# Designing a nanobody against AmiB

The target is N-acetylmuramoyl-L-alanine amidase AmiB from Enterobacterales.

Target sequence: MINRVKSWLMAATVLFCAQTGAATLSDIQVSNGDNQARITFSFMGDPEYAFSQDDKRSVALDIKQTGVIKGLPLQFSGNNLVHSIRSGTPKDNQSLRLVVDLTQNGKTRAVKQQNGANYMVIFTINADARRRLHHHR

Starting nanobody, numbered sequentially along the chain: EVQLVESGGGLVQAGGSLRLSCAASGSTFSDSTLGWYRQAPGKQRVVVASIFDDGGTLYSNSVKGRFTISRDNAKNTVYLQMNSLKPEDTAVYYCWLQEDINNEYWGQGTQVTVSS

A model of the two together, with the target as the first chain:
């Protein structure tokens, strides 16, 4: 299931937190298919992040943010390319790590979208083998 | 090596239009995500528009409704149609191609100048 931002109350103290410049992951939305998936990570503020894919069955997003990411893990049926999104071992005590696990080998692309003070990081993940079997030359 | 060559930049009056083109070589273009970024003087390079391998598009709010990104996989070319141009659109525009999160490529940039 898609998780929405929980328990953000619109109060003056919330506005002070946004003015500190620290980015905060606020939402994760998943569009999940059997050979392609799209994951949108929404942030309040401009995130400091890195991503990596050391093997073809997972991809990691590291965010410079303290605290915890609520609502993880996200789990999906085995018919979907994304199996789960979970917390991983942080690189240091000022960062958080999310790990996207795949049901098969996949290639990940990522774009950053800015809309004013809000940002999104969008993963597009394609299964390796299924797209290429339809074209022979 | 992947190479990206932009064209179509120039000087235009506010309210005018330009079409940017970016020809790619040395890549698996049809499997790649393409985009346009821009950098105004003294500012960071920021995304303007992206187009995914399935043809889906994303736009920054500042250009939505005015700019259109498109791709022609047969010609290995990505386009940016820029309409209703404003002085704040003045920037160097960069073509961007991403084969995956570990392999991305940039063009040298093309200047767009919008006079009032």
């Amino acid at each position: 299931m898609i998780n929405r931002v929980k328990s953000w109350l619109m109060a003056a103290t919330v506005l002070f937190c946004a003015q500190t410049g620290a980015a905060t992951l606020s939402d994760i939305q998943v569009s999940n298919g059997d050979n392609q998936a799209r994951i949108t990570f929404s942030f309040m503020g401009d995130p400091e992040y890195a991503f990596s894919q050391d093997d073809k069955r997972s991809v990691a997003l590291d965010i410079k943010q303290t605290g915890v990411i609520k609502g993880l893990p996200l789990q999906f049926s085995g018919n979907n390319l994304v199996h789960s999104i979970r917390s991983g071992t942080p690189k240091d005590n000022q960062s958080l790590r999310l790990v996207v696990d795949l049901t098969q080998n996949g290639k990940t692309r990522a774009v950053k979208q800015q809309n004013g003070a809000n940002y999104m990081v969008i993963f597009t993940i394609n299964a390796d083998a299924r797209r290429r079997l339809h074209h022979h030359r | 090596e992947v190479q990206l060559v932009e064209s179509g930049g120039g000087l235009v009056q506010a309210g005018g239009s330009l079409r940017l083109s970016c020809a790619a070589s040395g890549s698996t273009f049809s499997d790649s995500t393409l985009g346009w970024y821009r950098q105004a003087p003294g500012k960071q390079r920021v995304v303007v528009a992206s187009i995914f391998d399935d043809g889906g598009t994303l736009y920054s709010n500042s250009v939505k409704g005015r700019f259109t990104i498109s791709r022609d996989n047969a010609k290995n070319t990505v386009y940016l149609q820029m309409n209703s141009l404003k002085p704040e659109d003045t920037a160097v525009y960069y073509c961007w191609l991403q084969e995956d999160i570990n392999n991305e490529y940039w063009g040298q940039g093309t200047q767009v100048t919008v006079s009032s």

All structures and binding outcomes here are computed predictions, not measurements.

## Round 1

Q: The binder's CDR2 residues Asp53 and Tyr59 form, respectively, a salt bridge with target Arg109 and a backbone hydrogen bond to target Gln113. What does D53V + Y59S do?

A: The calculation favors it, making this the best design so far. Val53 packs on Arg109 and Ser59 keeps the backbone bond. Binder Asp31 gains salt bridges to target Lys107 and Arg109, which may compensate for the lost charge.

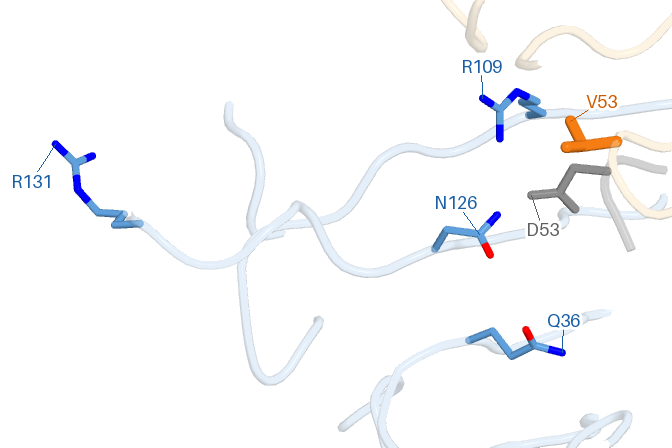
D53V near target Arg109 and Asn126, with the old side chain gray, the new one orange and target residues blue. Here and below, any dashes link polar atoms that lie close in one sampled model; only those that persist from model to model count as bonds in the text.

## Round 2

Q: In CDR3, binder Gln98 lies against target Arg109 and hydrogen-bonds to the Ala110 backbone. Binder Ile101 touches target Phe51, Thr108, Ala110 and Phe123, pairing backbones with Thr108. How does Q98I + I101T fare?

A: A much weaker binder is expected, with no reliable pose. Isoleucine cannot make glutamine's side-chain hydrogen bond, and threonine offers less nonpolar surface; either could matter.

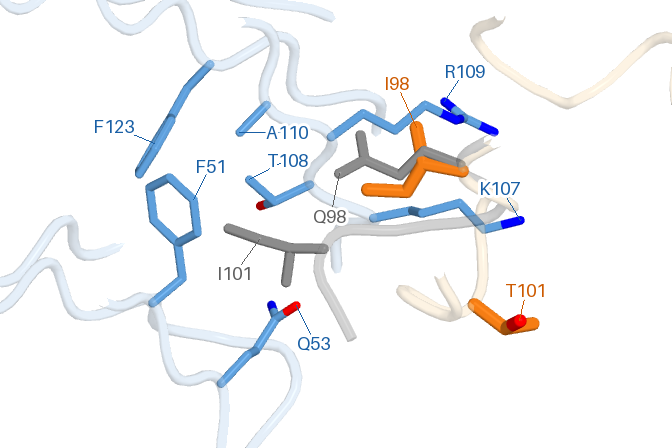
Q98I + I101T overlaid on the earlier pose, with target Phe51, Arg109 and Ala110.

## Round 3

Q: Binder Ser59 bonds through its backbone to target Gln113, and Trp96 in CDR3 rests on target Val111. What follows from S59Y + W96F?

A: The pair is disfavored by the calculation. Tyr59 keeps the backbone bond, but Phe96 makes no lasting contact, suggesting that the smaller ring falls short of Val111.

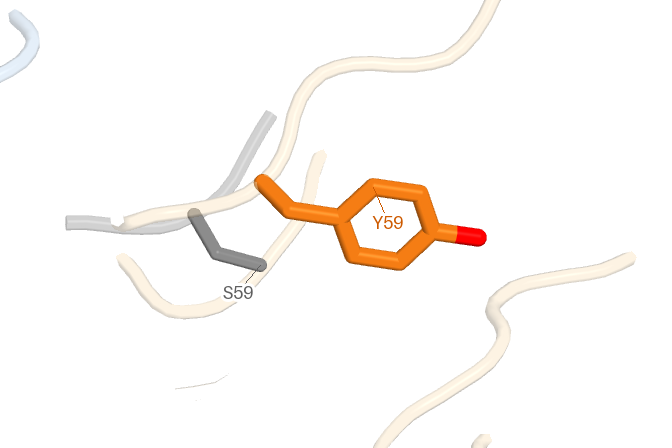
S59Y, with no target residue near enough to draw.

## Round 4

Q: Binder Asp31 in CDR1 forms salt bridges with target Lys107 and Arg109, while Gln98 contacts target Arg109 and Ala110. What about D31Y + Q98W?

A: The calculation strongly disfavors it and finds no convincing pose. The two aromatics remove a complementary charge and a polar amide, and may also crowd the site.

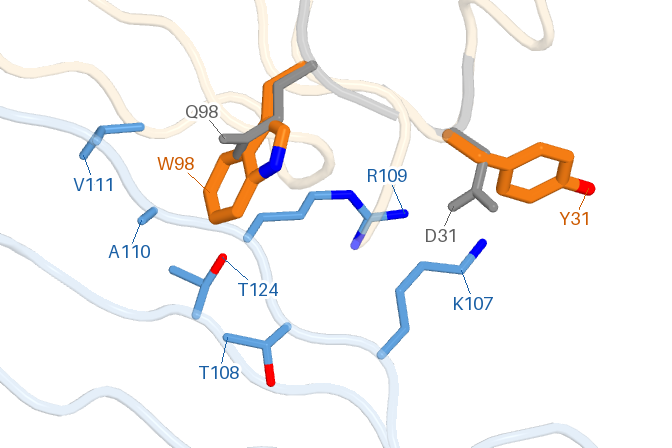
D31Y + Q98W overlaid on the earlier pose, with target Lys107, Arg109 and Ala110.

## Round 5

Q: Binder Leu58 in CDR2 sits against target Gln113. What is the effect of L58F?

A: This variant is expected to bind far more weakly, and its placement is uncertain. Both side chains are hydrophobic, so the ring's size or shape is the likely problem.

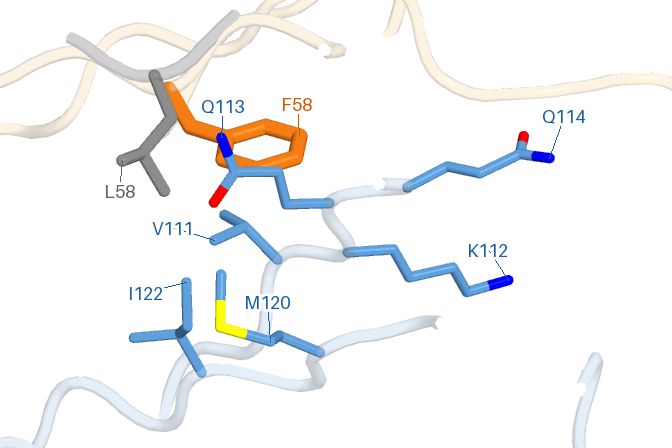
L58F overlaid on the earlier pose, with target Val111, Gln113 and Ile122.

## Round 6

Q: Binder Phe52 in CDR2 touches target Val111 and Thr124, and Ile101 nestles among target Phe51, Thr108, Ala110 and Phe123. How does F52H + I101W compare?

A: It is heavily disfavored by the calculation, with no dependable complex. Histidine may be too polar beside Val111, or tryptophan too large for the isoleucine's niche.

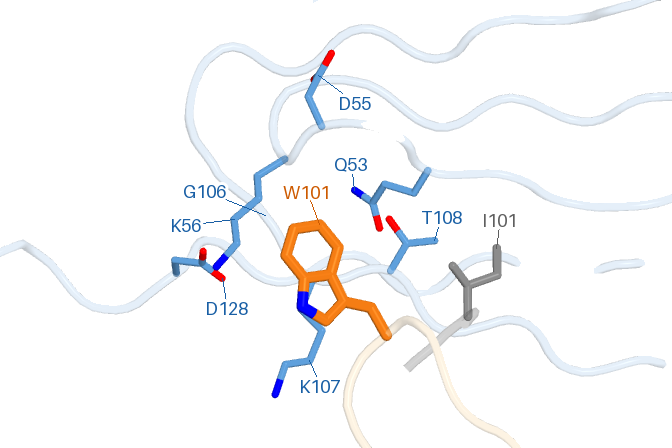
I101W overlaid on the earlier pose, with target Gln53, Lys107 and Thr108.

## Round 7

Q: Binder Gln98 packs against target Arg109 and bonds to the Ala110 backbone. What does Q98V do alone?

A: A far weaker binder is expected, again without a trustworthy pose. This single mutation shows that the prediction depends on Gln98, probably because valine has neither its reach nor its hydrogen-bonding amide.

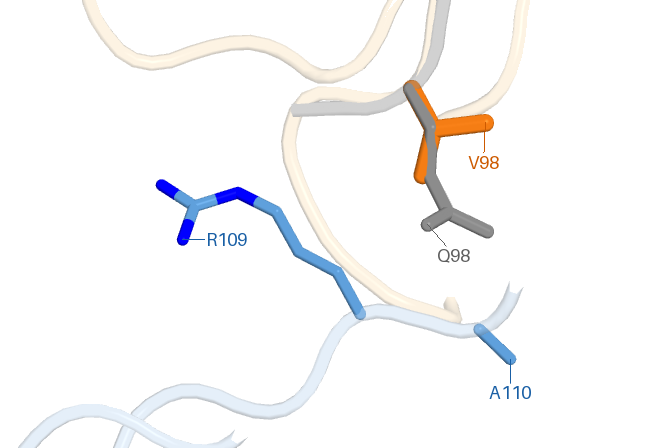
Q98V overlaid on the earlier pose, with target Arg109 and Ala110.

## Round 8

Q: The ring of binder Phe52 meets target Val111 and Thr124. What happens with F52L?

A: The result is expected to be a stronger binder and becomes the best design so far. Leu52 keeps the Val111 contact, and binder Leu58 now also reaches target Val111 and Ile122. A smaller hydrophobic side chain may let CDR2 settle more snugly.

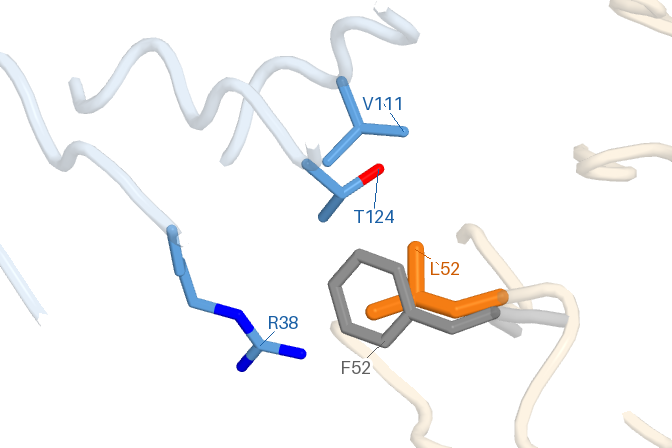
F52L with target Arg38, Val111 and Thr124.

## Round 9

Q: Binder Asp31 pairs with target Lys107 and Arg109, and Gln98 bonds to target Ala110. How does D31M + Q98N fare?

A: The calculation strongly disfavors it, leaving the binding geometry unclear. Methionine cannot form salt bridges, and asparagine's shorter amide may miss Ala110.

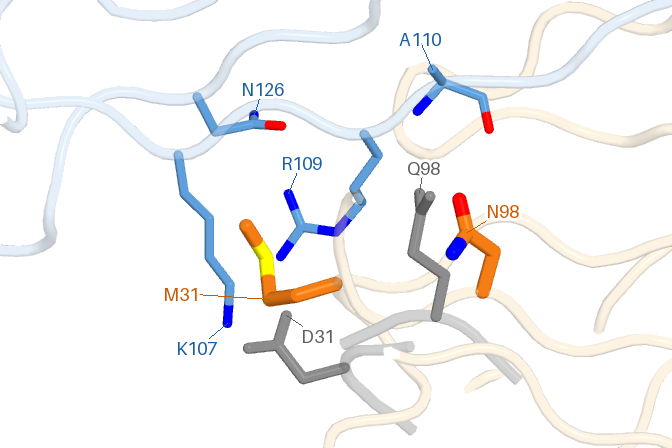
D31M + Q98N with target Lys107, Arg109 and Ala110.

## Round 10

Q: Binder Thr28 in CDR1 makes no persistent contact, and Ser59 bonds through its backbone to target Gln113. What comes of T28S + S59Y?

A: Predicted binding is essentially unchanged, and neither mutation is kept. Ser28 stays out of the interface and Tyr59 retains the bond. This points toward W96F as the liability in round 3, although the background differs.

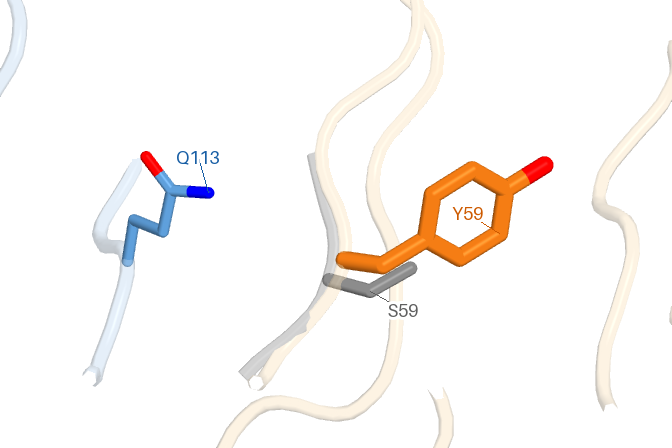
S59Y with target Gln113.

## Round 11

Q: Binder Ser50 in CDR2 touches target Val111, and Asp100 in CDR3 lies against target Lys107. What does S50I + D100G do?

A: Much weaker binding is expected, and no credible pose emerges. Isoleucine may overfill a tight space, while glycine removes an acid near Lys107 and could loosen the loop.

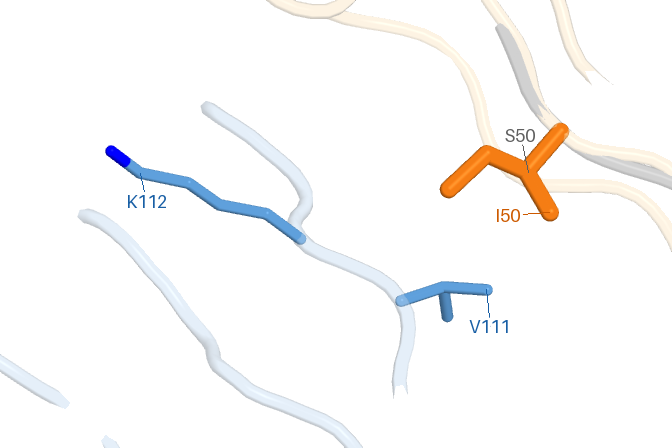
S50I overlaid on the earlier pose, with target Val111 and Lys112.

## Round 12

Q: Binder Thr33 in CDR1 only grazes target Arg109 and Val111, and Asn102 in CDR3 just brushes target Gln53. What about T33V + N102F?

A: Favored by the calculation, this becomes the best design so far. Val33 packs on Arg109, and Phe102 covers target Phe51, Ser52 and Gln53. Both turn marginal polar contacts into nonpolar packing, which plausibly explains the gain, though their shares are unknown.

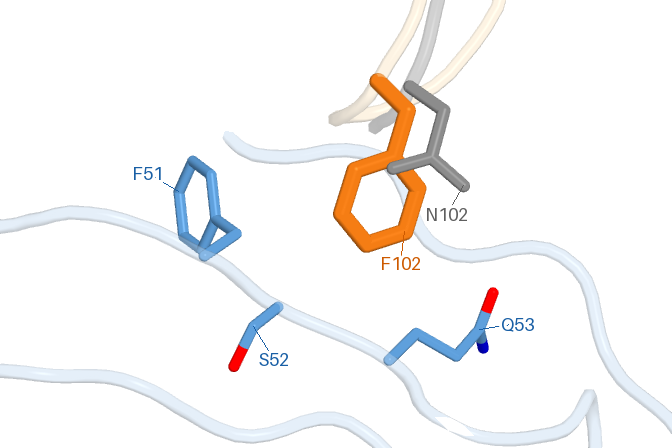
N102F with target Phe51, Ser52 and Gln53.

## Round 13

Q: Binder Glu99 in CDR3 makes a backbone hydrogen bond to target Arg109, and Ile101 touches target Phe51, Thr108, Arg109 and Ala110. How does E99S + I101N compare?

A: It is expected to be a much weaker binder, with no well-defined pose. Asparagine probably suits the nonpolar niche poorly, and serine removes a negative charge near basic target residues.

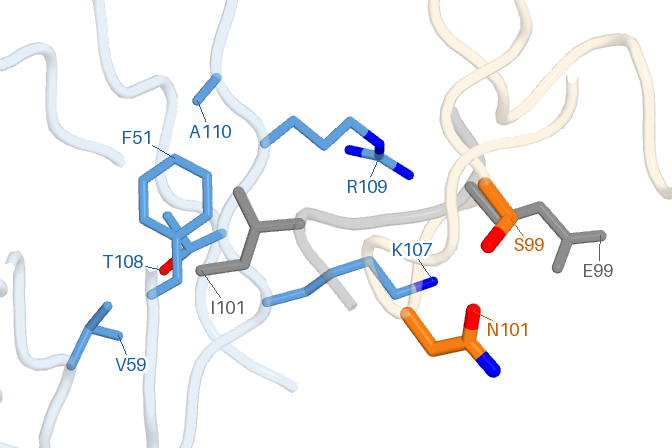
E99S + I101N overlaid on the earlier pose, with target Phe51, Thr108 and Arg109.

## Round 14

Q: Binder Val53 packs on target Arg109, to which Glu99 bonds through its backbone. What follows from V53M + E99D?

A: The calculation disfavors it sharply and cannot place the binder reliably. Aspartate preserves the charge and could make the same backbone bond, while methionine stays nonpolar, so the contacts offer no clear explanation.

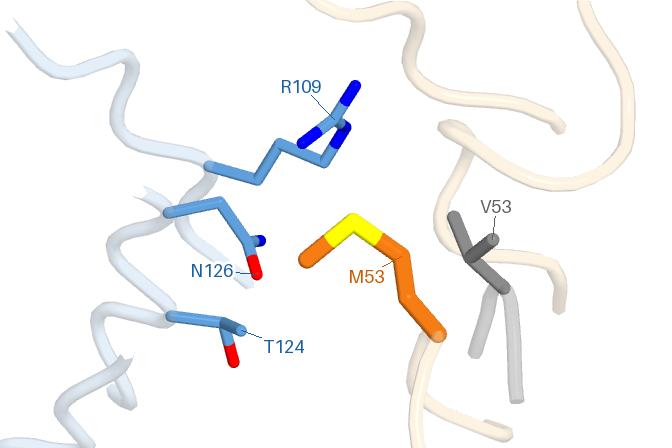
V53M with target Arg109, Thr124 and Asn126.

## Round 15

Q: Binder Glu99 bonds to target Arg109, and Phe102 spans target Phe51, Ser52 and Gln53. What is the effect of E99R + F102G?

A: Far weaker binding is expected. Arg99 preserves the backbone bond, but Gly102 has no stable contact. The lost aromatic packing and a positive charge near target Lys107 and Arg109 may both contribute.

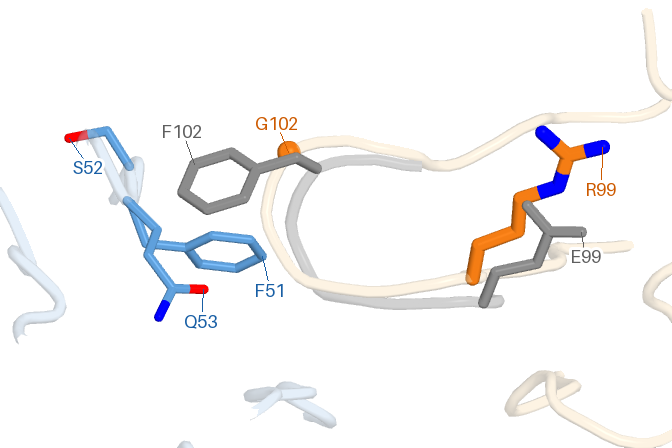
E99R + F102G with target Phe51, Ser52 and Gln53.

## Round 16

Q: Binder Ser59 now only skims target Gln113 and Gln114. What does S59T do?

A: The calculation sees little difference, so serine stays. Thr59 makes a backbone hydrogen bond to Gln113, as tyrosine does, suggesting that this side chain matters little.

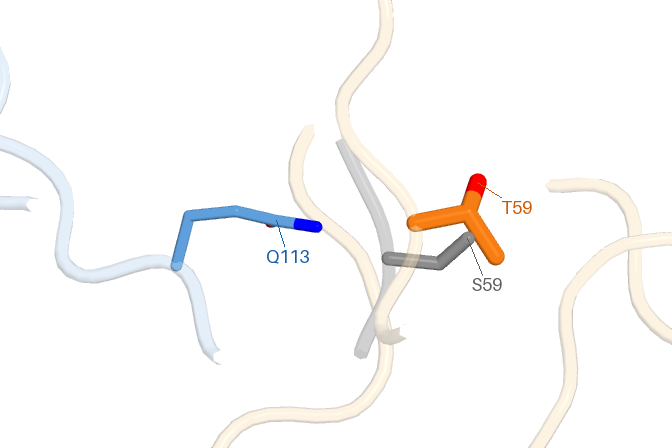
S59T with target Gln113.

## Round 17

Q: Binder Ser50 touches target Val111, and Leu58 packs against target Val111, Gln113 and Ile122. How does S50T + L58G fare?

A: A weaker binder is expected. Thr50 adds a hydrogen bond to Gln113, but Gly58 hardly reaches the target, and binder framework residue Asn61 loses its bonds to target Gln114 and Asn115. These losses probably outweigh the new bond.

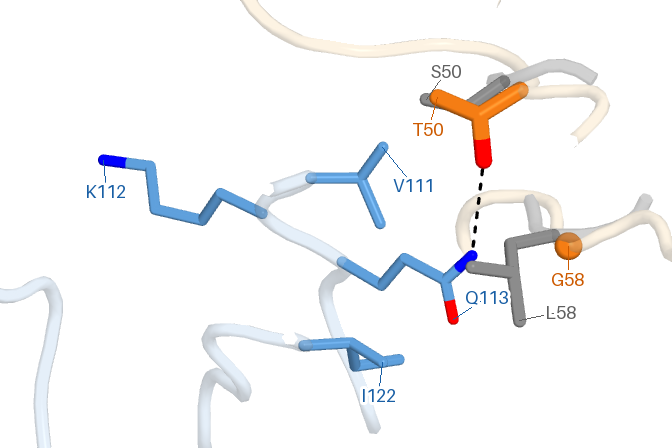
S50T + L58G with target Val111, Gln113 and Ile122.

## Round 18

Q: Binder Asp31 forms salt bridges with target Lys107 and Arg109, and Gln98 contacts target Arg109 and Ala110. What happens with D31R + Q98F?

A: It is strongly disfavored by the calculation, with no reliable pose. Arginine likely repels the two basic residues, and phenylalanine cannot replace the side-chain hydrogen bond to Ala110.

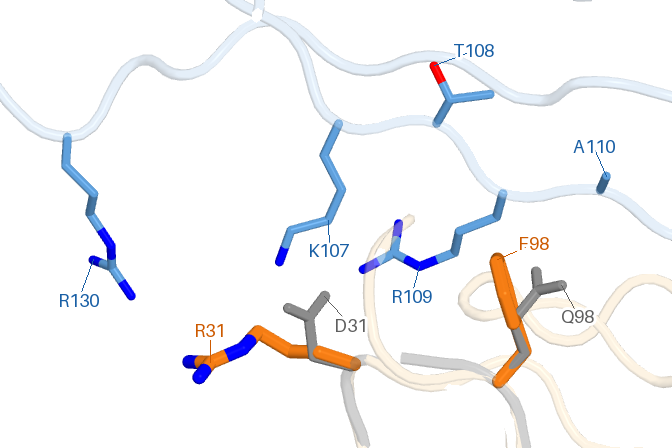
D31R + Q98F overlaid on the earlier pose, with target Lys107, Arg109 and Ala110.

## The final design

The best design overall comes from round 12 and carries T33V + F52L + D53V + Y59S + N102F. It has a confidently predicted interface and is expected to be a much stronger binder than the starting nanobody.

Final sequence: EVQLVESGGGLVQAGGSLRLSCAASGSTFSDSVLGWYRQAPGKQRVVVASILVDGGTLSSNSVKGRFTISRDNAKNTVYLQMNSLKPEDTAVYYCWLQEDIFNEYWGQGTQVTVSS

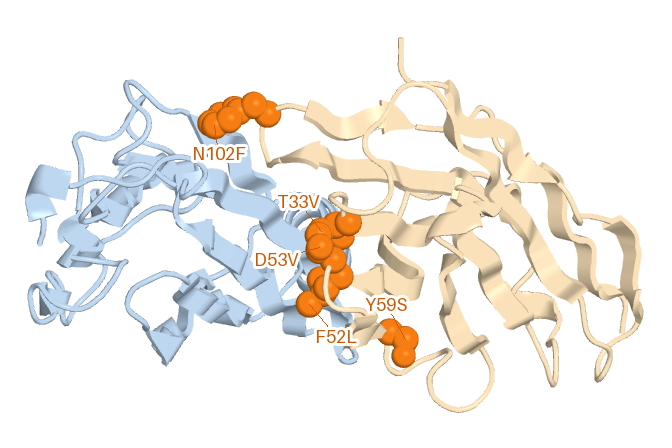
The final complex, with the target pale blue, the binder pale orange and side chains that differ from the start as orange spheres.

## What this target wants from a binder

The modelled interface follows the target strand from Lys107 to Asn115. At its basic end, the predictions favor an acid at binder position 31, compact nonpolar valines at 33 and 53 against target Arg109, and glutamine at 98 to reach the target Ala110 backbone. Binder Glu99 and Asp100 also belong to this region, though neither is tested alone.

Around target Val111 and Ile122, the predictions favor well-fitted hydrophobic packing: leucines at binder positions 52 and 58, Trp96, and a small residue at 50. Near target Phe51, they favor binder Ile101, which also pairs backbones with target Thr108, and an aromatic ring at 102. Binder Asn61 holds the other end through target Gln114 and Asn115, while position 59 tolerates serine, threonine or tyrosine.

The clearest changes to avoid are replacing binder Gln98 and putting phenylalanine at 58. Paired mutations also argue, less directly, against positive charge at 31 or 99, polar or bulky residues at 101, a smaller ring at 96, and glycine where a side chain packs against the target.